The binder covers a largely helical, mostly nonpolar patch on a GIY-YIG nuclease family protein from Streptomyces. It is a 72-residue minibinder that lays two helices against this surface. Nothing here is measured by experiment: both the structures and the effects on binding are computed predictions.

Target: MTGPIDPRRQTTVYRLFDAQGRLLYIGTSADPQERWEQHGREKLWWSSVAQATVEWCDTRTDALAIEREAIQGENPLHNDKATEREAVFPYSGNRGPTPETTLRRAVTEHRKALDKLAIAVDRAARSGLTAAEISNSLGVGMDAVMDLAQRLVDGGGVSSLKPPLMEAS

Starting binder: SKWRRYKRRFLELFIALIILFLGVRSNKELSEEEKKKRFEKLKERLKSMKEQWKYAKEKYGKDDDEEVYPFN

Predicted complex (target, then binder):
Amino acid sequence: MTGPIDPRRQTTVYRLFDAQGRLLYIGTSADPQERWEQHGREKLWWSSVAQATVEWCDTRTDALAIEREAIQGENPLHNDKATEREAVFPYSGNRGPTPETTLRRAVTEHRKALDKLAIAVDRAARSGLTAAEISNSLGVGMDAVMDLAQRLVDGGGVSSLKPPLMEAS
Amino acid sequence: SKWRRYKRRFLELFIALIILFLGVRSNKELSEEEKKKRFEKLKERLKSMKEQWKYAKEKYGKDDDEEVYPFN
Repeated sequence: MTGPIDPRRQTTVYRLFDAQGRLLYIGTSADPQERWEQHGREKLWWSSVAQATVEWCDTRTDALAIEREAIQGENPLHNDKATEREAVFPYSGNRGPTPETTLRRAVTEHRKALDKLAIAVDRAARSGLTAAEISNSLGVGMDAVMDLAQRLVDGGGVSSLKPPLMEAS
Repeated sequence: SKWRRYKRRFLELFIALIILFLGVRSNKELSEEEKKKRFEKLKERLKSMKEQWKYAKEKYGKDDDEEVYPFN
């Protein structure tokens, strides 16, 4: 109502599963249907979602605590970055990623690394550093720089991981 | 060595190309057609630079191998 984030507001913890019952994503929302529409615009994995469960919590604070514990313990496939404490514990009841999802995740992380490098180079150049100064400051090899250049000319760039935005009508 | 100087120079050139590309992409004063024309020129430059890099690696990369002698 007044602010977009009220810690006392009833909030869901939701879980998204694929057709094989694998846990894809855990999130929180006071309006999960609206949140899911946002995922459909922004996430490539949304096409894999076949089922959802919803757990209502009395407050947003409770939902966030439950979400944090669930991500750590259930290790969903597509929660990109857990907190520092949630580094790398595959959930044993979830069979884990398939070879195909492992490849897609690796490609995504490689592209994110290239995007971060492009942003860093752009910021350094705008602050007045020359290409030589940037080169001397970088610890990256020739292959990484050539990969970035190729990605840019292929029409990728920093936002190529997102689906096309829907135009307002 | 000569090889290390060539590698450094090529790295600078590839970084300069990246900076030019990002500058064209972010330039709001250019029309879409003007950007497309400039992107095509940058693509051609990248191809040329990659060919020059391959040649330099074949010609001067062997200098690092000269430090390995087969005789003991």

Substitutions always refer to the binder, and each trial builds on the current lead, initially the starting design.

## Trial 1

On the binder's first helix, Ile18, Phe21 and Leu22 surround target Leu152, while Ser26 hydrogen-bonds to target Arg126. How do Ile18→Thr, Phe21→Met, Leu22→Ile and Ser26→Gly affect the favourability of binding?

It is predicted to fall sharply. Met21 and Ile22 keep their partners, but Thr18 loses target Ala149 and Gly26 loses the hydrogen bond. A polar threonine among nonpolar neighbours and a helix-weakening glycine may both contribute.

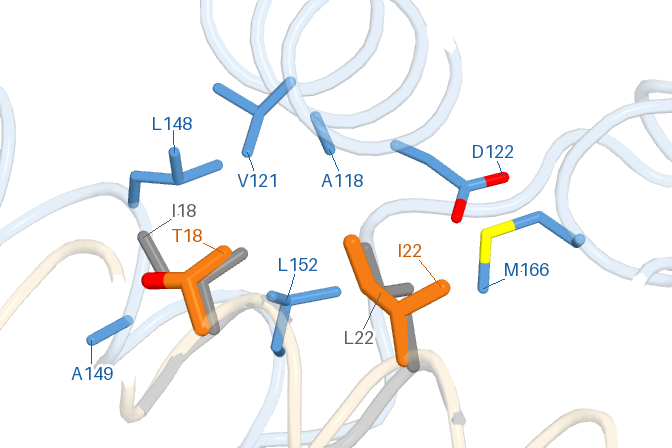
Ile18→Thr and Leu22→Ile near target Asp122, Leu148 and Leu152, with the old binder overlaid on the new pose (old side chains gray, new orange, target blue). These views use one predicted model apiece and draw its polar contacts as dashes; a bond that most other predictions lack is treated as absent in the text.

## Trial 2

Binder Arg8 grazes target Ser135 and Asn136, Glu12 rests on Ala132, and Ile15 contacts Ala131, Ile134, Ser135 and Val145. Is the binder improved by Arg8→Lys, Glu12→Ile and Ile15→Val?

It appears so: predicted binding improves, and all three carry forward. The pose shifts, Ile12 covers both target alanines, Val15 gives up Val145, and Lys8 brushes Asn136. Isoleucine plausibly suits the alanines' methyl groups better than a charged glutamate does.

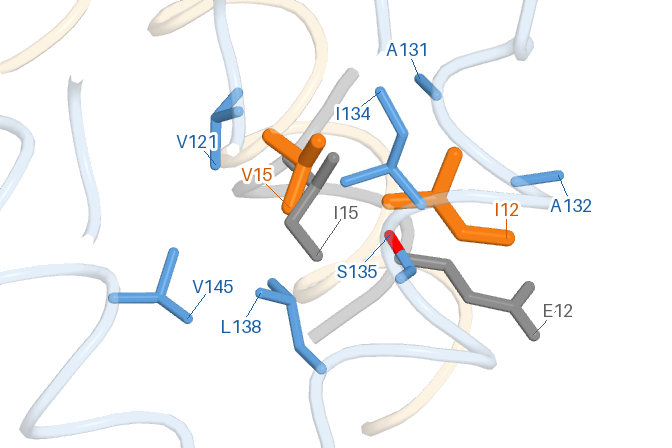
Ile15→Val and Glu12→Ile beside target Ala131, Ala132 and Ile134.

## Trial 3

Binder Phe21 touches target Leu152, Val153 and Gly156. On the second helix, Leu46 meets target Ala149, Gln150 and Val153, and Trp53 covers Met142 and Met146. What effect do Phe21→Tyr, Leu46→Val and Trp53→Met have?

A strongly unfavourable one, in the prediction. In a shifted pose, Tyr21 keeps only Leu152 and Val46 only Val153, though Met53 still reaches both methionines. Thinner nonpolar packing is a likely cause.

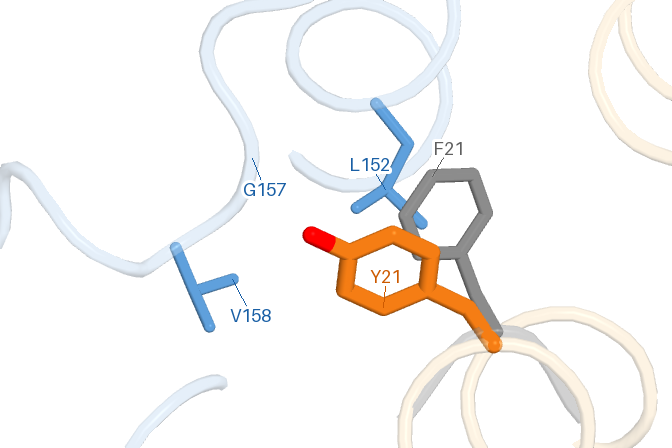
Phe21→Tyr near target Leu152, Gly157 and Val158, with the old binder overlaid on the new pose.

## Trial 4

Binder Leu11 lies against target Ser135, Met142 and Val145, while Glu32 skims Ser159. Could Leu11→Arg and Glu32→Lys give a tighter hold?

No, the predicted hold stays similar, and the lead stands. The pose moves and Lys32 sits clear of the target. Arg11 keeps Met142 and hydrogen-bonds to Ser135 and the Val140 backbone, perhaps offsetting lost nonpolar contact.

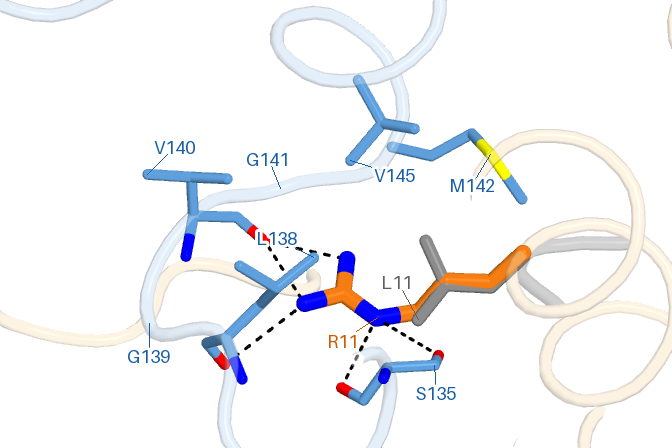
Leu11→Arg beside target Ser135, Val140 and Met142.

## Trial 5

Binder Phe21 sits on target Leu152, Val153 and Gly156, whereas Gln52 has no stable partner. What do Phe21→Trp and Gln52→Glu do to the favourability of binding?

It drops steeply in the prediction, and the binder cannot be placed reliably. With no contacts to inspect, we can only suspect that tryptophan is too bulky here.

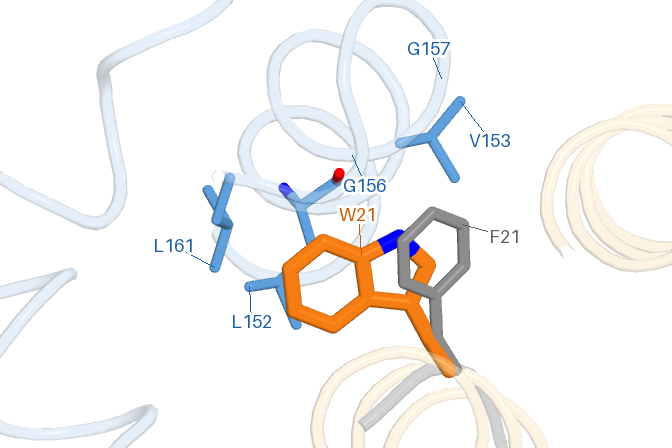
Phe21→Trp, laid onto the earlier pose, near target Leu152, Val153 and Gly156.

## Trial 6

Binder Ala16 only grazes target Ala131, and Leu17 makes no lasting contact. Do Ala16→Glu and Leu17→Phe make a better binder?

Apparently so: modelled binding improves, and both join the lead. Glu16 settles against Ala131, and Phe17 reaches target Ala149 and Val153. The ring probably extends the nonpolar interface, although neither substitution is tested alone.

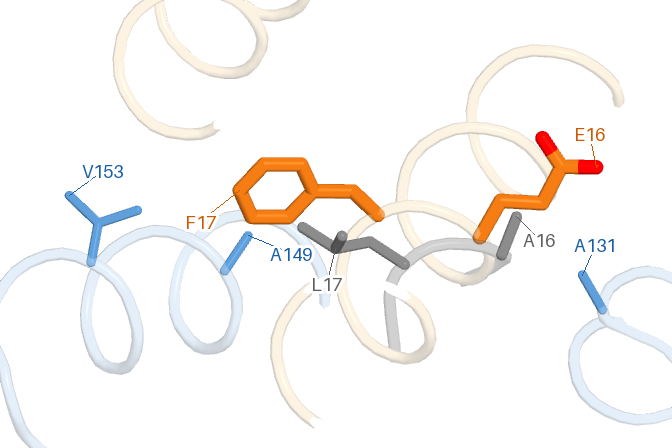
Leu17→Phe and Ala16→Glu with target Ala131, Ala149 and Val153.

## Trial 7

Binder Leu11 still contacts target Ser135, Met142 and Val145, while Glu32 and Glu33 sit off the interface. How would you characterise Leu11→Phe with Glu32→Asp and Glu33→Lys?

Neutral: predicted binding is essentially unaltered, so none is kept. Phe11 adds target Leu138 and Val140, and the other two remain unengaged. Broader contact need not bring a computed gain.

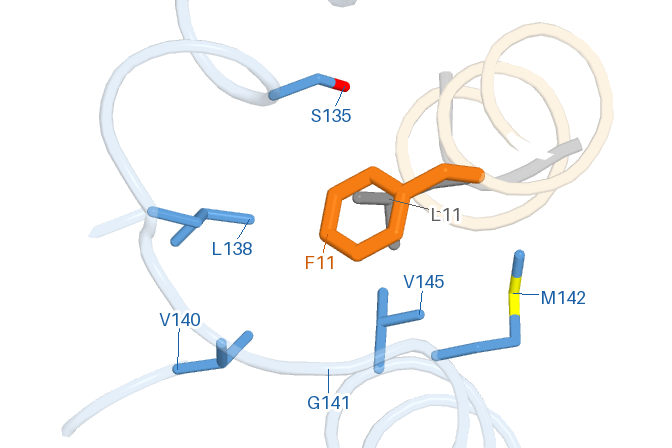
Leu11→Phe among target Leu138, Val140, Met142 and Val145.

## Trial 8

Binder Phe14 lies across target Met142 and Met146, and Val15 meets Ala131 and Ile134. Could Phe14→His and Val15→Ala tighten the hold?

No, a far looser hold is predicted, with no trustworthy pose. Histidine is more polar and alanine smaller, so together they may strip nonpolar packing from the middle of the interface.

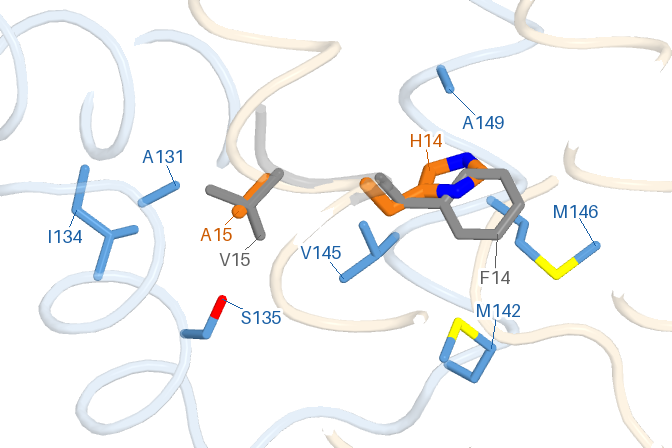
Phe14→His and Val15→Ala, laid onto the earlier pose, near target Ile134, Met142 and Met146.

## Trial 9

Besides Phe14 on the methionines, binder Ile18 contacts target Leu148, Ala149 and Leu152, Ile19 meets Ala125 and Ala131, and Arg25 hydrogen-bonds to the backbone of Leu152 and Gly156. How does the favourability of binding respond to Phe14→Tyr, Ile18→Met, Ile19→Met and Arg25→Trp?

Its predicted value plunges, and no dependable pose emerges. Tryptophan cannot reproduce arginine's hydrogen bonding, and the rest reshape the nonpolar face, but the blame cannot be apportioned.

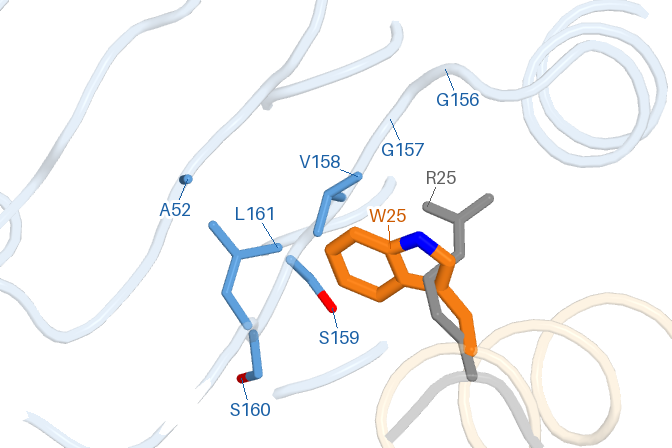
Arg25→Trp, laid onto the earlier pose, near target Gly156, Gly157 and Val158.

## Trial 10

Binder Phe10 brushes target Met142, Leu11 packs against it, and Ile18 sits on Leu148, Ala149 and Leu152. Is the design improved by Phe10→Arg, Leu11→Met and Ile18→Leu?

It appears not; the prediction hardly moves, and the lead stays. Arg10 remains peripheral, Met11 trades target Ser135 for Gly141, and Leu18 trades Leu152 for Val121. These look like even exchanges.

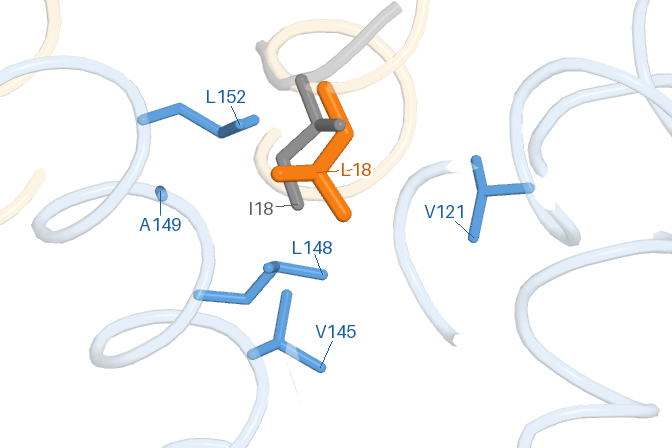
Ile18→Leu among target Val121, Leu148, Ala149 and Leu152.

## Trial 11

Binder Ile19 covers target Ala125 and Ala131, and Leu22 spans Asp122 and Leu152. What is the effect of Ile19→Ala and Leu22→Val?

Very unfavourable: predicted binding suffers badly. The binder shifts, Ala19 leaves both alanines, and Val22 gains target Ala118 but loses Leu152. The shorter side chains probably cannot reach across the gap.

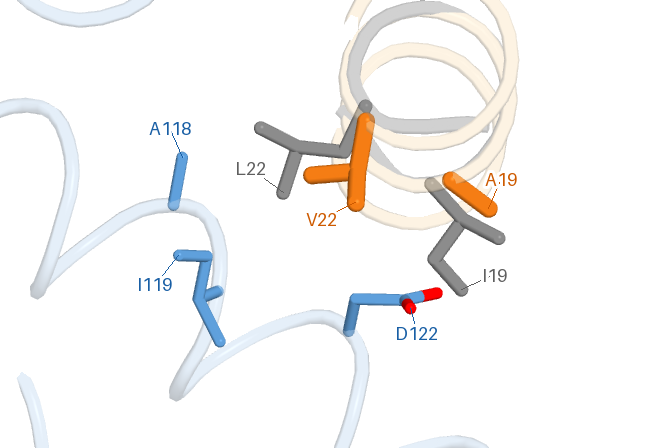
Leu22→Val and Ile19→Ala near target Ala118 and Asp122, with the old binder overlaid on the new pose.

## Trial 12

Binder Phe10 and Leu11 lie by target Met142, Ser26 hydrogen-bonds to target Arg126, and Val68, in a loop, has no steady partner. Could Phe10→Met, Leu11→Phe, Ser26→Arg and Val68→Glu strengthen the hold?

Yes, a tighter hold is predicted, and all four carry forward. Phe11 spreads onto target Leu138, Val140 and Gly141, while Met10 and Glu68 contribute little or no contact. Arg26 forms a salt bridge with target Asp122, despite lying against the like-charged Arg126. Since Phe11 brought no gain in trial 7, that bridge is a tempting, though unisolated, explanation.

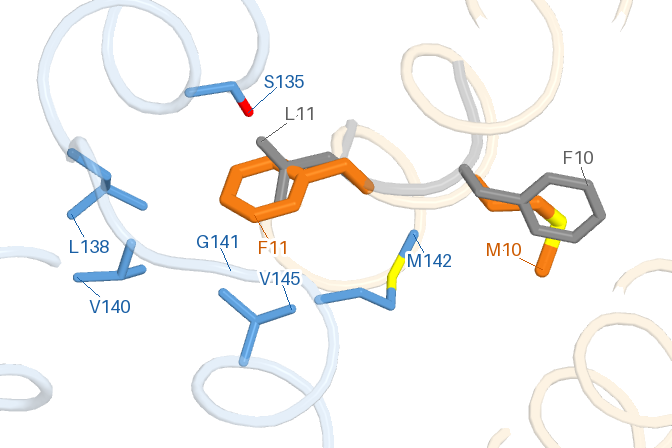
Leu11→Phe and Phe10→Met near target Leu138, Val140 and Met142.

## Trial 13

Binder Val15 nestles against target Ala131 and Ile134, while Lys36 is uninvolved. How is the favourability of binding affected by Val15→Leu and Lys36→Phe?

It goes down in the model. Leu15 keeps the same partners and Phe36 finds none, so the contacts do not explain the loss. The pose shifts, perhaps because leucine's shape fits less well.

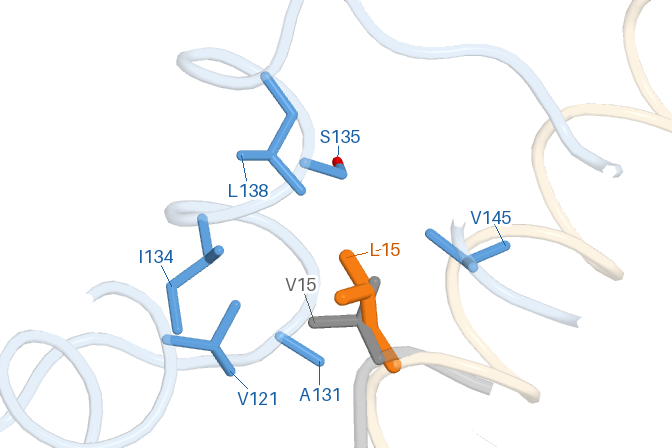
Val15→Leu beside target Ala131 and Ile134.

## Trial 14

Binder Phe11 covers the target's Val140 loop, Ile19 meets Ala125 and Ala131, Leu22 spans Asp122 and Leu152, and Arg26 pairs with Asp122. Do Phe11→His, Ile19→Leu, Leu22→Gln and Arg26→Lys improve the binder?

Seemingly not; predicted binding is about level, and none is adopted. His11 hydrogen-bonds to target Ser135 and the Val140 backbone, and Leu19 adds Val121 and Ile134. Gln22 bonds to the Ala118 backbone while keeping Leu152, and Lys26 preserves the salt bridge. Polar groups seem acceptable where they find partners.

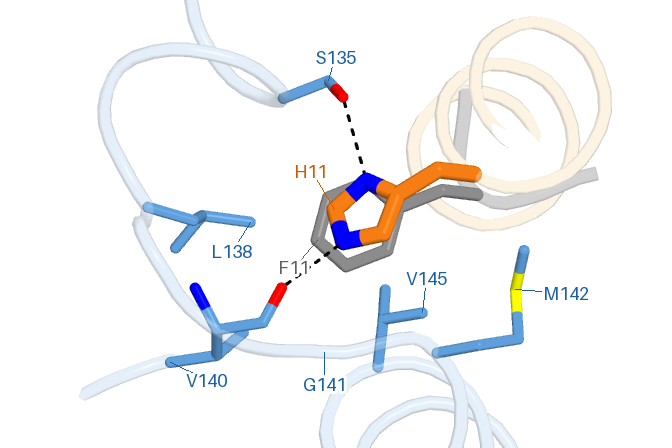
Phe11→His beside target Ser135, Val140 and Met142.

## Trial 15

Binder Leu22 and Arg26 share target Asp122, while Glu32 and Phe39 lack stable contacts. How would you describe the effect of Leu22→Phe, Arg26→Trp, Glu32→Asp and Phe39→Tyr?

Strongly unfavourable, by prediction. The pose shifts, Phe22 loses target Leu152, and Trp26 merely skims Arg126; Asp32 and Tyr39 offer little. Losing the salt bridge while adding two bulky rings plausibly unseats the helix.

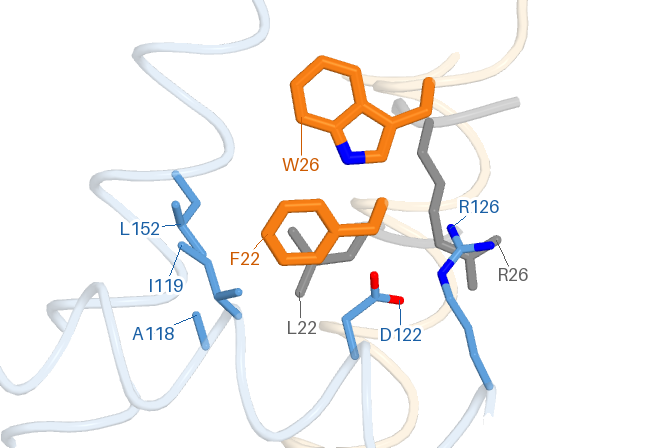
Leu22→Phe and Arg26→Trp near target Asp122, Arg126 and Leu152.

## Trial 16

Binder Phe21 rests on target Leu152 and Val153, and Asp63 is outside the interface. Could Phe21→Ala and Asp63→Glu give a firmer grip?

No, the modelled grip stays similar, leaving the lead in place. Ala21 keeps only Leu152 and Glu63 stays free, but binder Phe39 now meets Val153 and Lys43 forms a salt bridge with target Asp154. The ring seems dispensable here, possibly because the second helix compensates.

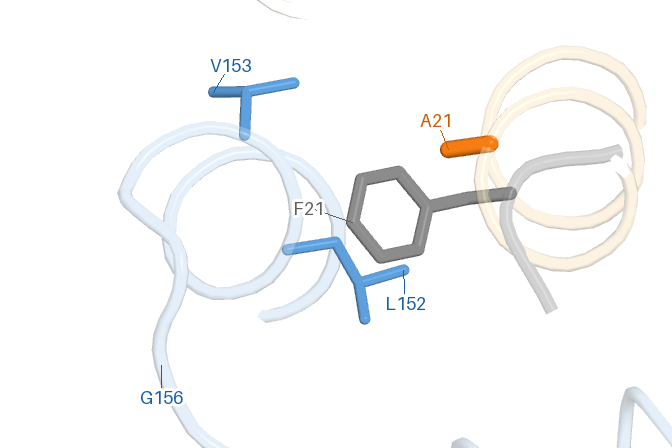
Phe21→Ala beside target Leu152, Val153 and Gly156.

## Trial 17

Binder Phe21 and Leu22 both touch target Leu152, whereas Phe39 and Glu40 have no regular partner. What happens to the favourability of binding with Phe21→Leu, Leu22→Met, Phe39→Gln and Glu40→Trp?

It is predicted to be largely unaffected, and the lead holds. Leu21 keeps the ring's partners, Met22 adds target Ala118 and Val158, Gln39 hydrogen-bonds to the Val153 backbone, and Trp40 stays clear. Retaining Leu152 may matter more than adding neighbours.

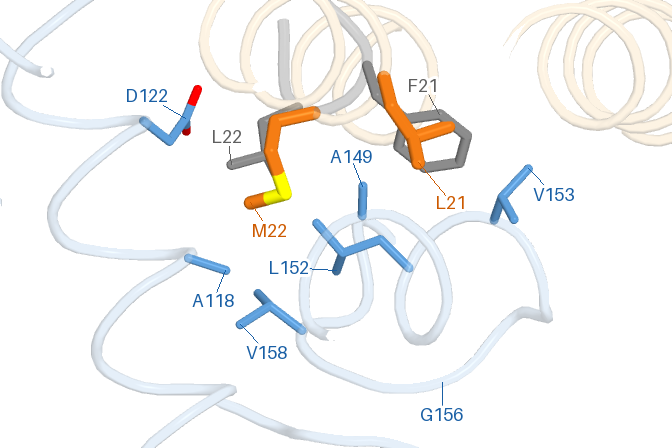
Leu22→Met and Phe21→Leu near target Asp122, Leu152 and Val153.

## Trial 18

Binder Lys8 brushes target Asn136, Leu22 and Arg26 engage Asp122, and Glu40 is unengaged. Is the binder improved by Lys8→Phe, Leu22→Phe, Arg26→Trp and Glu40→Asp?

It appears not; predicted binding worsens greatly. Phe8 gains target Ala132, Ser135 and Asn136, and Asp40 touches nothing steadily. But the pose shifts, Phe22 loses Leu152, and Trp26 abandons the salt bridge for Ser160. The echo of trial 15 implicates the shared pair, without separating them.

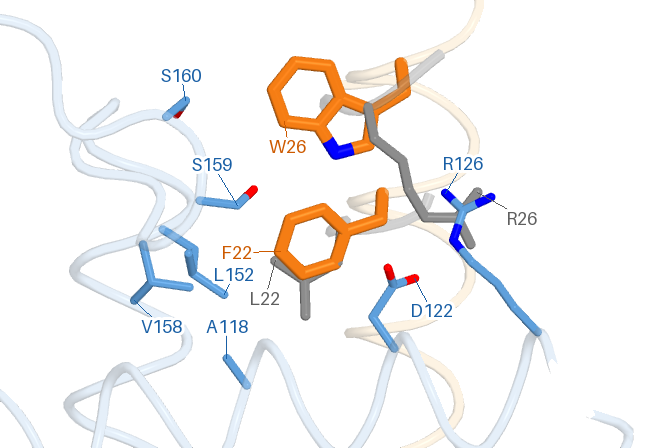
Leu22→Phe and Arg26→Trp near target Asp122, Leu152 and Ser160.

## What this target asks for

The best design is that of trial 12, which also carries the substitutions of trials 2 and 6. It is predicted to bind far better than the start, with a confidently modelled interface.

Final binder: SKWRRYKKRMFILFVEFIILFLGVRRNKELSEEEKKKRFEKLKERLKSMKEQWKYAKEKYGKDDDEEEYPFN

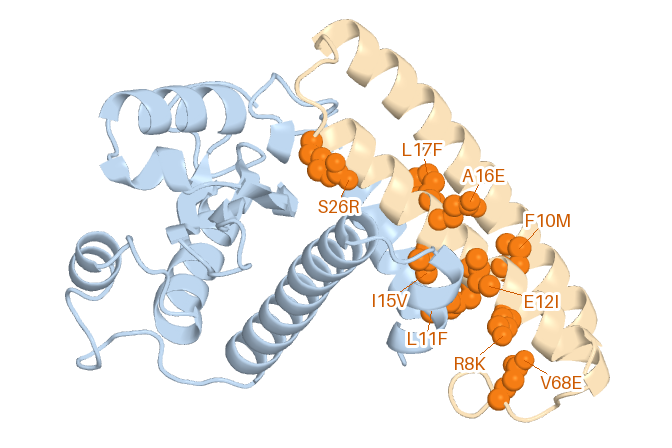
The final complex, with the target pale blue, the binder pale orange and side chains that differ from the start as orange spheres.

The predictions favour a nonpolar stripe along the binder's first helix: Ile12 and Val15 by target Ala131, Phe14 on the methionines, Phe17 on Ala149 and Val153, and isoleucine or leucine at 18 and 19. Position 22 seems to need an unbranched or leucine-like side chain that reaches target Leu152, and 26 a positive charge for Asp122. On the second helix, Lys43, Leu46, Lys50 and Trp53 cover the target from Met142 to Val153, with Lys50 hydrogen-bonding to Gln150.

Binder position 11 accepts nonpolar or hydrogen-bonding side chains, and 21 tolerates alanine or leucine. The predictions, all from combined substitutions, argue against tyrosine or tryptophan at 21, polar rings at 14, alanine at 15 or 19, leucine at 15, threonine at 18, valine or isoleucine at 22, and bulky aromatics together at 22 and 26.